A phenylalanine sits at the end of a short helix in the tail fiber assembly protein from Aeromonas, beside a strip of valine and proline side chains with charged residues along its edges. This protein is our target, and a 70-residue minibinder lays its second and third helices against that patch.

The target sequence: MTDNILHVTAPEWADPEHTAINLTVQFANQAEPVPFAATQSDPEPYGVELFVRARFGEYGEVAPYQAPPTPIPTEEEQQRELARRLQLAGDAIAPLGDAELLGILTPAETSRLAALRLYRVTLSRLPDTPGWPTTVDWPELPI

The starting binder: QSLFEILLRKSGGNFPAFVEYLMEVYDDARRAAGPGGFSPEEREYFRSIFDEFLELYYEEEAARRARRAR

The predicted pose of the binder on its target:
Amino acid sequence: MTDNILHVTAPEWADPEHTAINLTVQFANQAEPVPFAATQSDPEPYGVELFVRARFGEYGEVAPYQAPPTPIPTEEEQQRELARRLQLAGDAIAPLGDAELLGILTPAETSRLAALRLYRVTLSRLPDTPGWPTTVDWPELPI
Amino acid sequence: QSLFEILLRKSGGNFPAFVEYLMEVYDDARRAAGPGGFSPEEREYFRSIFDEFLELYYEEEAARRARRAR
């Protein structure tokens, strides 16, 4: 181990394939411990040494990989998604609505228009549901 | 023939290759050991092989630098 490395703590897998280990390293030339991602392919021998010693348990058991948490959606983000879906529904409804007014809907178009209108009503009520904005049950766009 | 000598021959003394082969053997042995993992003696065995190679590698690096400085 190079003399510049004073101690190493907190080993944790950086990826589910176990190709890198995140470490907290105190270097002699730095006031604070710093994060270091150790890999077997590091071009510096001390980086490979850190990885191998971590694999051998020298710094304790390597903690399991933890995927980053899924961000919790904000009100603003969910309002933007709602607006996007309402726009798409409206664009799909408009020509079918014209065909309805003209009395020329096919049976398939009648069914699709009804499904799109139910979809749009469901969307418009989502802000009033108990899960809004964090847990939203988005309906699927009808085909 | 010792594991160190086998890995040294396979790798040709190349640092990345030696580490790759050592870690393959380590991983295979760890899987065979099962959920209990290695004993302290087994961990020390693998660590001693790596330490022996590191000593050889750094000695050769120092010798190489001394030859260039002439």

Every structure here is a computed model and every binding outcome a prediction, with nothing measured.

The phenylalanine is the target's F56, and at the start it is surrounded by binder residues L22, M23, Y26, F46, R47 and F50. Each mutant is made from the best binder so far, called the parent, and compared with it.

Q: On binder helix 3, F50 rests against the target's E49, V52 and F56, while Y58 grazes its P45, Y46 and E49. F50->W/Y58->W: keep or toss, binding-wise?

A: Toss; predicted binding worsens sharply. W50 reaches the same target residues and W58 settles on P45, so the contacts don't explain the drop. Tryptophan may be too bulky at position 50, but either mutation could be responsible.

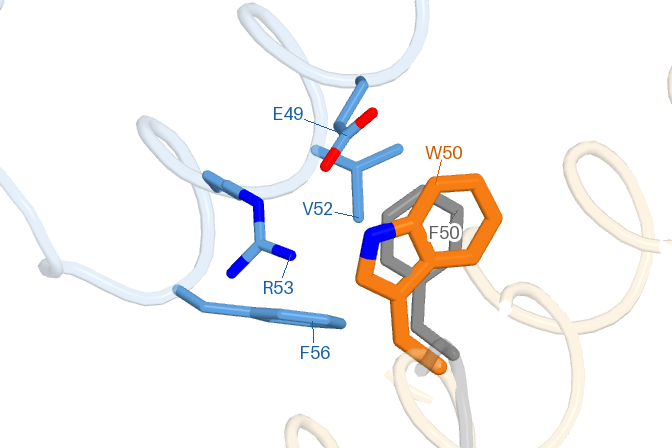
F50->W beside target E49, V52, R53 and F56, with the old side chain in gray, the new one in orange and target residues in blue. Only one of the repeated predictions is pictured each time, with dashes for its possible hydrogen bonds; the discussion ignores those that don't recur across predictions.

Q: M23, on binder helix 2, lies against the target's V52, R55 and F56. What is the expected binding outcome of M23->D?

A: Probably greatly diminished binding. The mutant cannot be placed reliably on the target. A likely reason is that aspartate, short and charged, would have to shed water to enter a largely greasy spot.

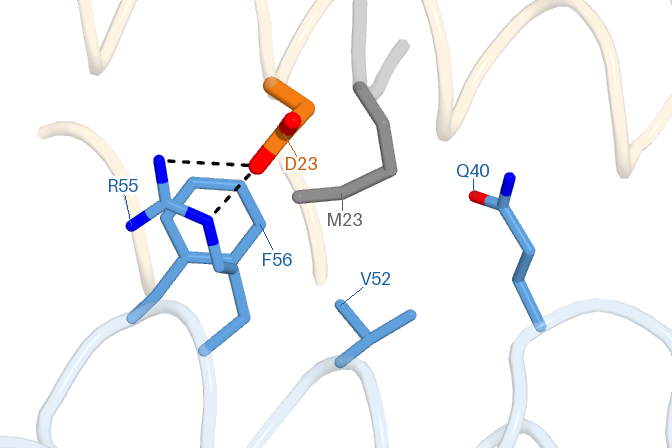
M23->D with target Q40, V52, R55 and F56.

Q: On binder helix 3, Y57 leans on the target's P45, and Y58 only brushes P45, Y46 and E49. If Y57->W/Y58->R were made, would binding suffer?

A: No, binding is predicted to improve, and this mutant becomes the parent. W57 stays on P45, R58 forms a salt bridge with target E49, and binder F50 gains contact with target R53. Both a broader ring over the proline and the new charge pair could help, and this mutant cannot separate them.

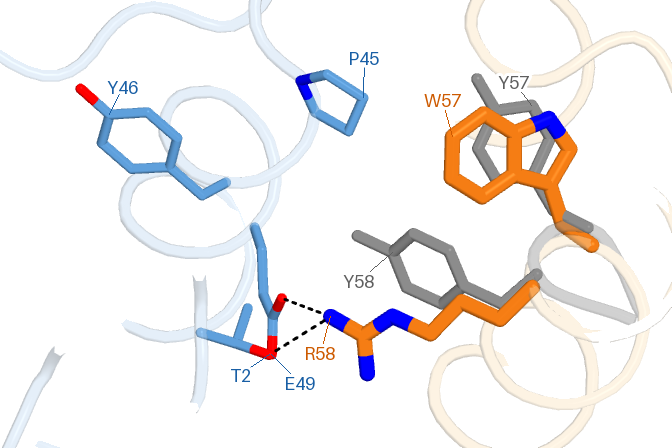
Y57->W/Y58->R with target T2, P45, Y46 and E49.

Q: R30, on binder helix 2, has no lasting contact with the target. Would you keep the R30->E mutant or drop it?

A: Keep it; modelled binding improves, and E30 joins the parent. It forms a salt bridge with the target's R55, which already pairs with binder D27. Trading a like charge for an opposite one probably explains the gain, which comes even though binder F50 loses touch with target R53 and F56.

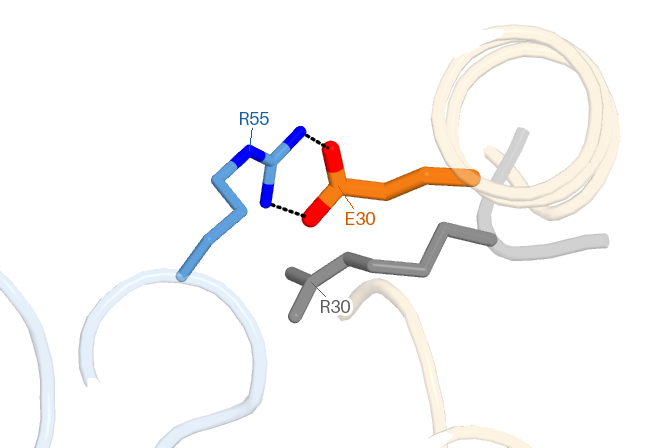
R30->E with target R55.

Q: F15, on binder helix 2, covers the target's P45 and V48. F15->L: keep or toss?

A: Either. Predicted binding is about the same, so the parent stays. L15 covers the same pair, while binder V19 picks up target V52 and binder M23 picks up target F51. An aromatic ring seems optional here.

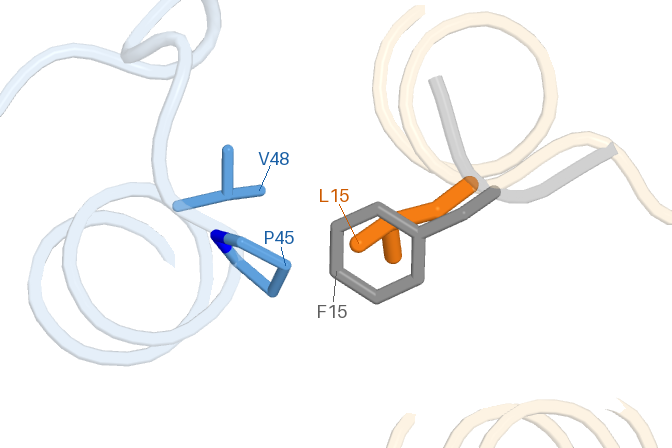
F15->L with target P45 and V48.

Q: In this parent, binder M23 nestles among the target's Q40, V52, R55 and F56. What should we expect from M23->E?

A: Probably much weaker binding, and no dependable bound arrangement emerges. Glutamate is longer than aspartate yet also fares badly, which suggests that negative charge is the trouble, even with target R55 nearby.

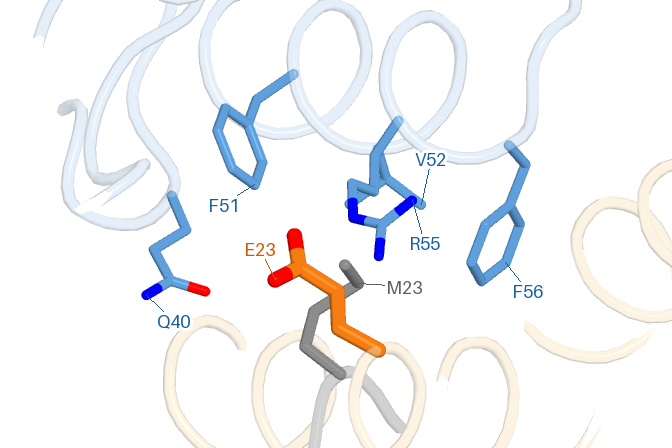
M23->E with target Q40, F51, V52, R55 and F56.

Q: Binder R58 makes a salt bridge from helix 3 to the target's E49. If R58->A were made, would binding suffer?

A: No, it is predicted to hold steady, and the parent retains R58. Alanine has no stable target contact, though binder F50 regains target R53. The bridge looks dispensable, so the earlier double mutant may owe more to gaining W57, or to losing Y58.

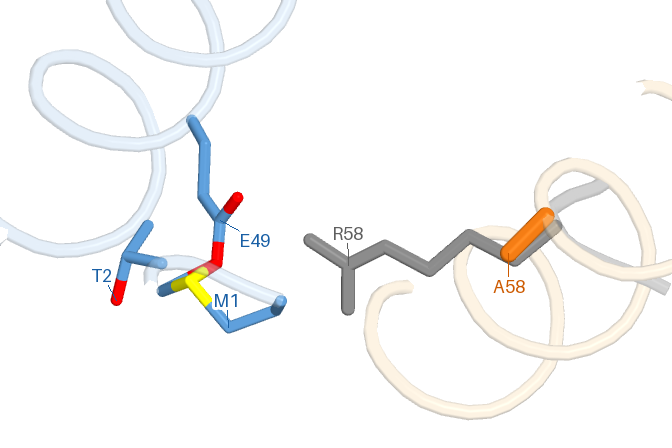
R58->A with target M1, T2 and E49.

Q: Binder M23 extends from helix 2 to the target's Q40, V52, R55 and F56. Would you keep M23->L or drop it?

A: Keep it; computed binding improves, making this the new parent. L23 holds on to target Q40, R55 and F56 and exchanges V52 for F51. Binder R47 also comes to rest on target E58, and binder F50 on target R53. Leucine is nonpolar like methionine but less flexible, so it may fill the space at a smaller cost in lost motion.

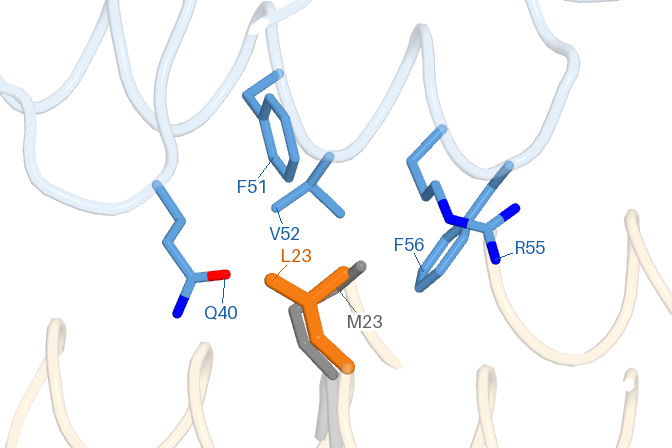
M23->L with target Q40, F51, V52, R55 and F56.

Q: On binder helix 2, V19 touches the target's V48, and D27 pairs with its R55. V19->F/D27->W: keep or toss?

A: Toss; predicted binding is far worse, with no convincing placement on the target. Tryptophan cannot make the aspartate's salt bridge, and phenylalanine may crowd a space suited to valine. How the blame divides is unknown.

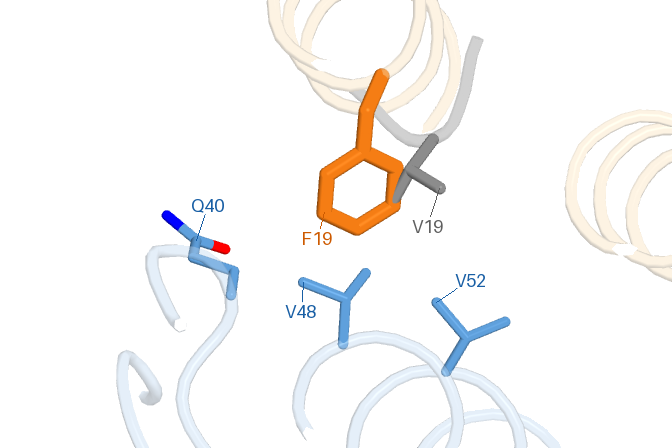
V19->F with target Q40, V48 and V52.

Q: R43, on binder helix 3, now forms a salt bridge with the target's E61. What is the expected outcome of R43->K?

A: Probably unchanged binding, so R43 stays. Lysine preserves the bridge and also lies against target F56. It seems able to supply the positive charge just as well.

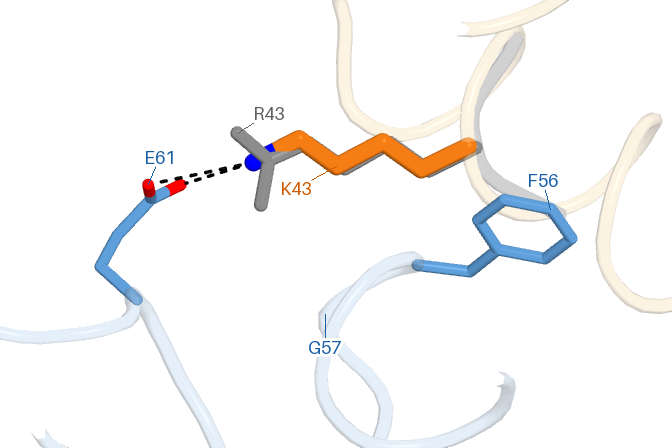
R43->K with target F56, G57 and E61.

Q: Binder L23 meets the target's Q40, F51, R55 and F56, and binder F50, on the neighboring helix, meets E49, V52 and R53. If L23->F/F50->K were made, would binding suffer?

A: Yes, it is predicted to suffer badly. The modelled complex is too uncertain to read contacts from. Phenylalanine may overfill position 23, and lysine would bring a charge close to target V52 and R53, but neither mutation is tested alone.

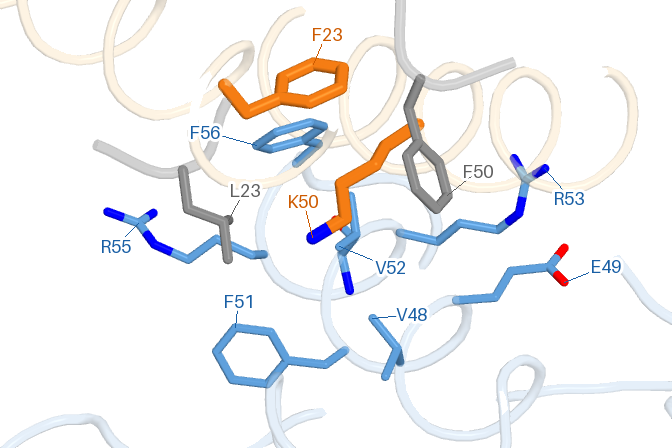
L23->F/F50->K laid onto the parent's pose, with target V48, E49, F51, V52, R53, R55 and F56.

Q: Y26, on binder helix 2, presses against the target's R55 and F56. Would you keep Y26->F or drop it?

A: Either way; predicted binding hardly shifts, and Y26 remains. F26 has the same neighbors, although the bridge from binder R43 to target E61 disappears. The ring apparently matters more than the hydroxyl.

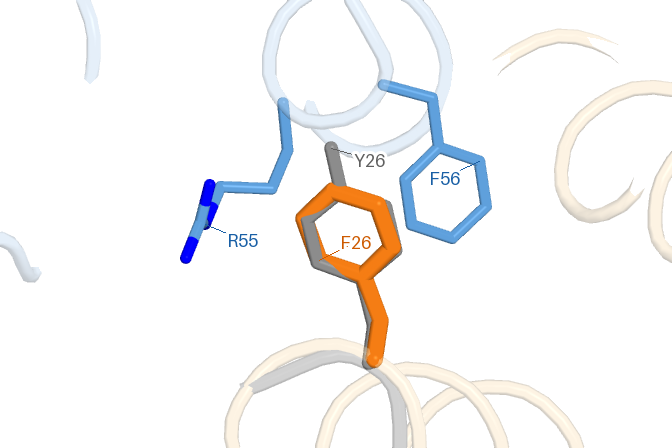
Y26->F with target R55 and F56.

Q: F38 sits in a binder loop and has no regular partner on the target. F38->L: keep or toss?

A: Either. Modelled binding is essentially unaffected, and the parent stands. Leucine also stays clear of the target. Binder F50 loses contact with target R53, seemingly at little cost.

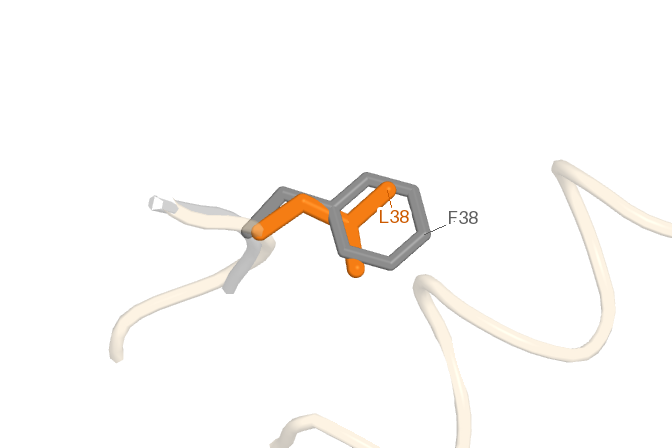
F38->L, with no target residue near enough to draw.

Q: R31, on binder helix 2, makes no consistent contact with the target. What is the expected binding outcome of R31->A?

A: Probably unchanged binding, so the mutation is left behind. Alanine finds no partner either. Unlike position 30 next door, this one seems to lie outside the interface.

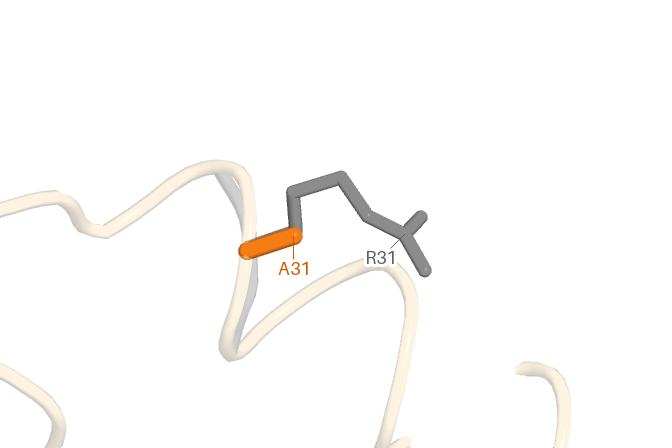
R31->A, with no target residue in drawing range.

Q: E52, on binder helix 3, does not reliably reach the target. If E52->R were made, would binding suffer?

A: No, it is expected to hold steady, and E52 stays. Arginine doesn't engage the target either, which probably explains why a full charge reversal matters so little.

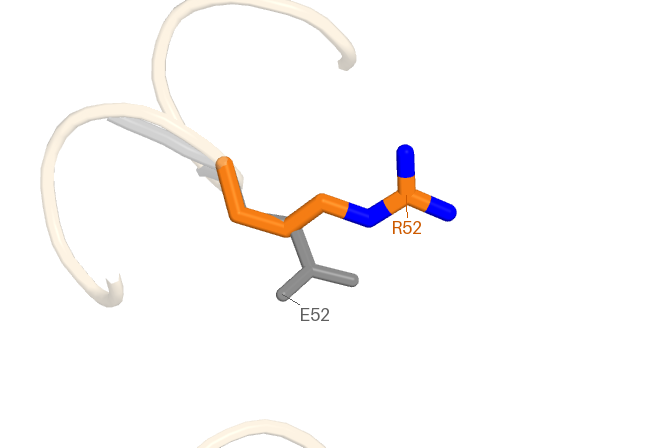
E52->R, with no target residue close enough to show.

Q: K10 is on binder helix 1, without any persistent target contact. Would you keep K10->R or drop it?

A: Either way; computed binding is about level, and the parent keeps K10. Arginine carries the same charge and likewise stays off the target, so there is presumably little to change.

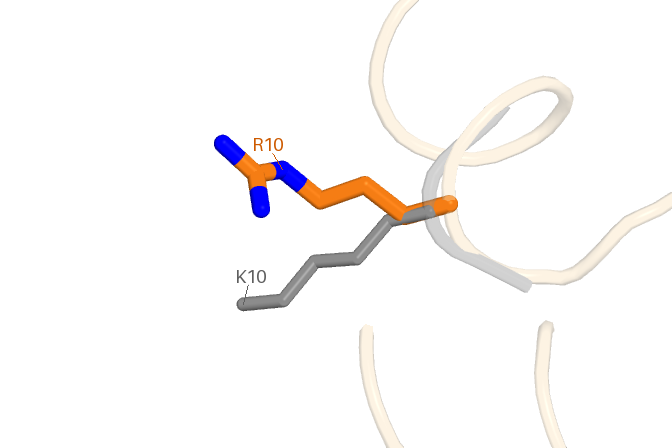
K10->R, with the target too distant to draw.

Q: Binder F15 rests on the target's P45 and V48, and binder R43 pairs with target E61. F15->Y/R43->K: keep or toss?

A: Either. Predicted binding is much the same, and neither mutation is carried forward. Y15 keeps the packing and adds hydrogen bonds to the backbone of target P45 and E49. K43 this time lacks the bridge and only skims target F56. A gain and a loss may cancel, or both may be minor.

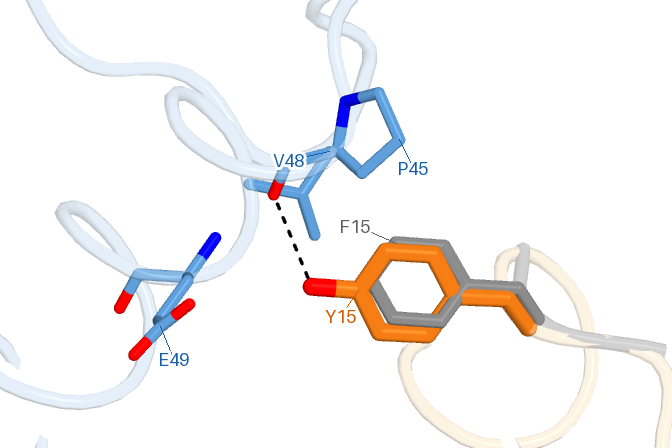
F15->Y with target P45, V48 and E49.

Q: Y21, on binder helix 2, has no firm contact with the target. What should we expect from Y21->L?

A: Probably unchanged binding, and Y21 is retained. Leucine makes no lasting contact either, so the target likely senses little of the swap.

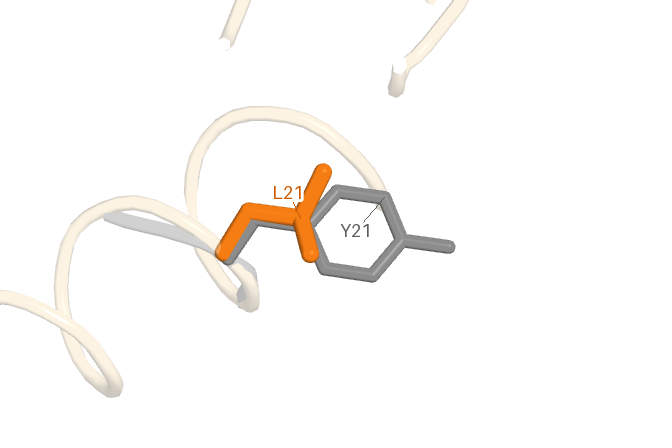
Y21->L, with no target residue near enough to appear.

The best design overall carries M23->L/R30->E/Y57->W/Y58->R. It is predicted to bind far better than the starting binder, and its interface is modelled with confidence.

Its sequence: QSLFEILLRKSGGNFPAFVEYLLEVYDDAERAAGPGGFSPEEREYFRSIFDEFLELWREEEAARRARRAR

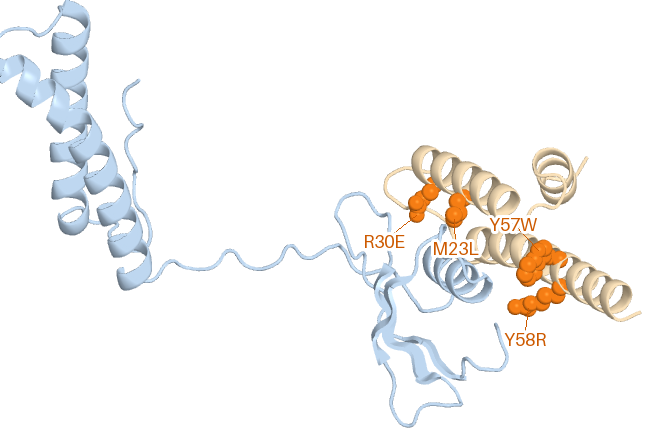
The whole final complex, with the target in pale blue, the binder in pale orange and side chains that differ from the start as orange spheres.

For this target, the predictions favor a nonpolar center with a close fit. Binder L22, L23, Y26, F46 and R47 enclose the target's F56, and binder F50 lies over target E49, V52 and R53. Leucine does best of the residues tried at position 23, while either tyrosine or phenylalanine serves at 26. Toward the target's P45 and V48, binder F15, V19 and W57 extend the packing, with position 15 also accepting leucine or tyrosine.

Around that center, the models favor complementary charges, most clearly an acid at binder position 30 joining D27 against target R55. Binder D51 pairs with target R53, though no mutant tests it. The bridges from binder R43 to target E61 and from binder R58 to target E49 appear optional, and the mutations tried at binder positions 10, 21, 31, 38 and 52 make little predicted difference.

The clearest thing to avoid is an acid at binder position 23. The predictions also argue for caution with larger rings at 19, 23, 27, 50 and 58, and with lysine at 50, although each of those warnings comes from a double mutant in which the other mutation could be the cause.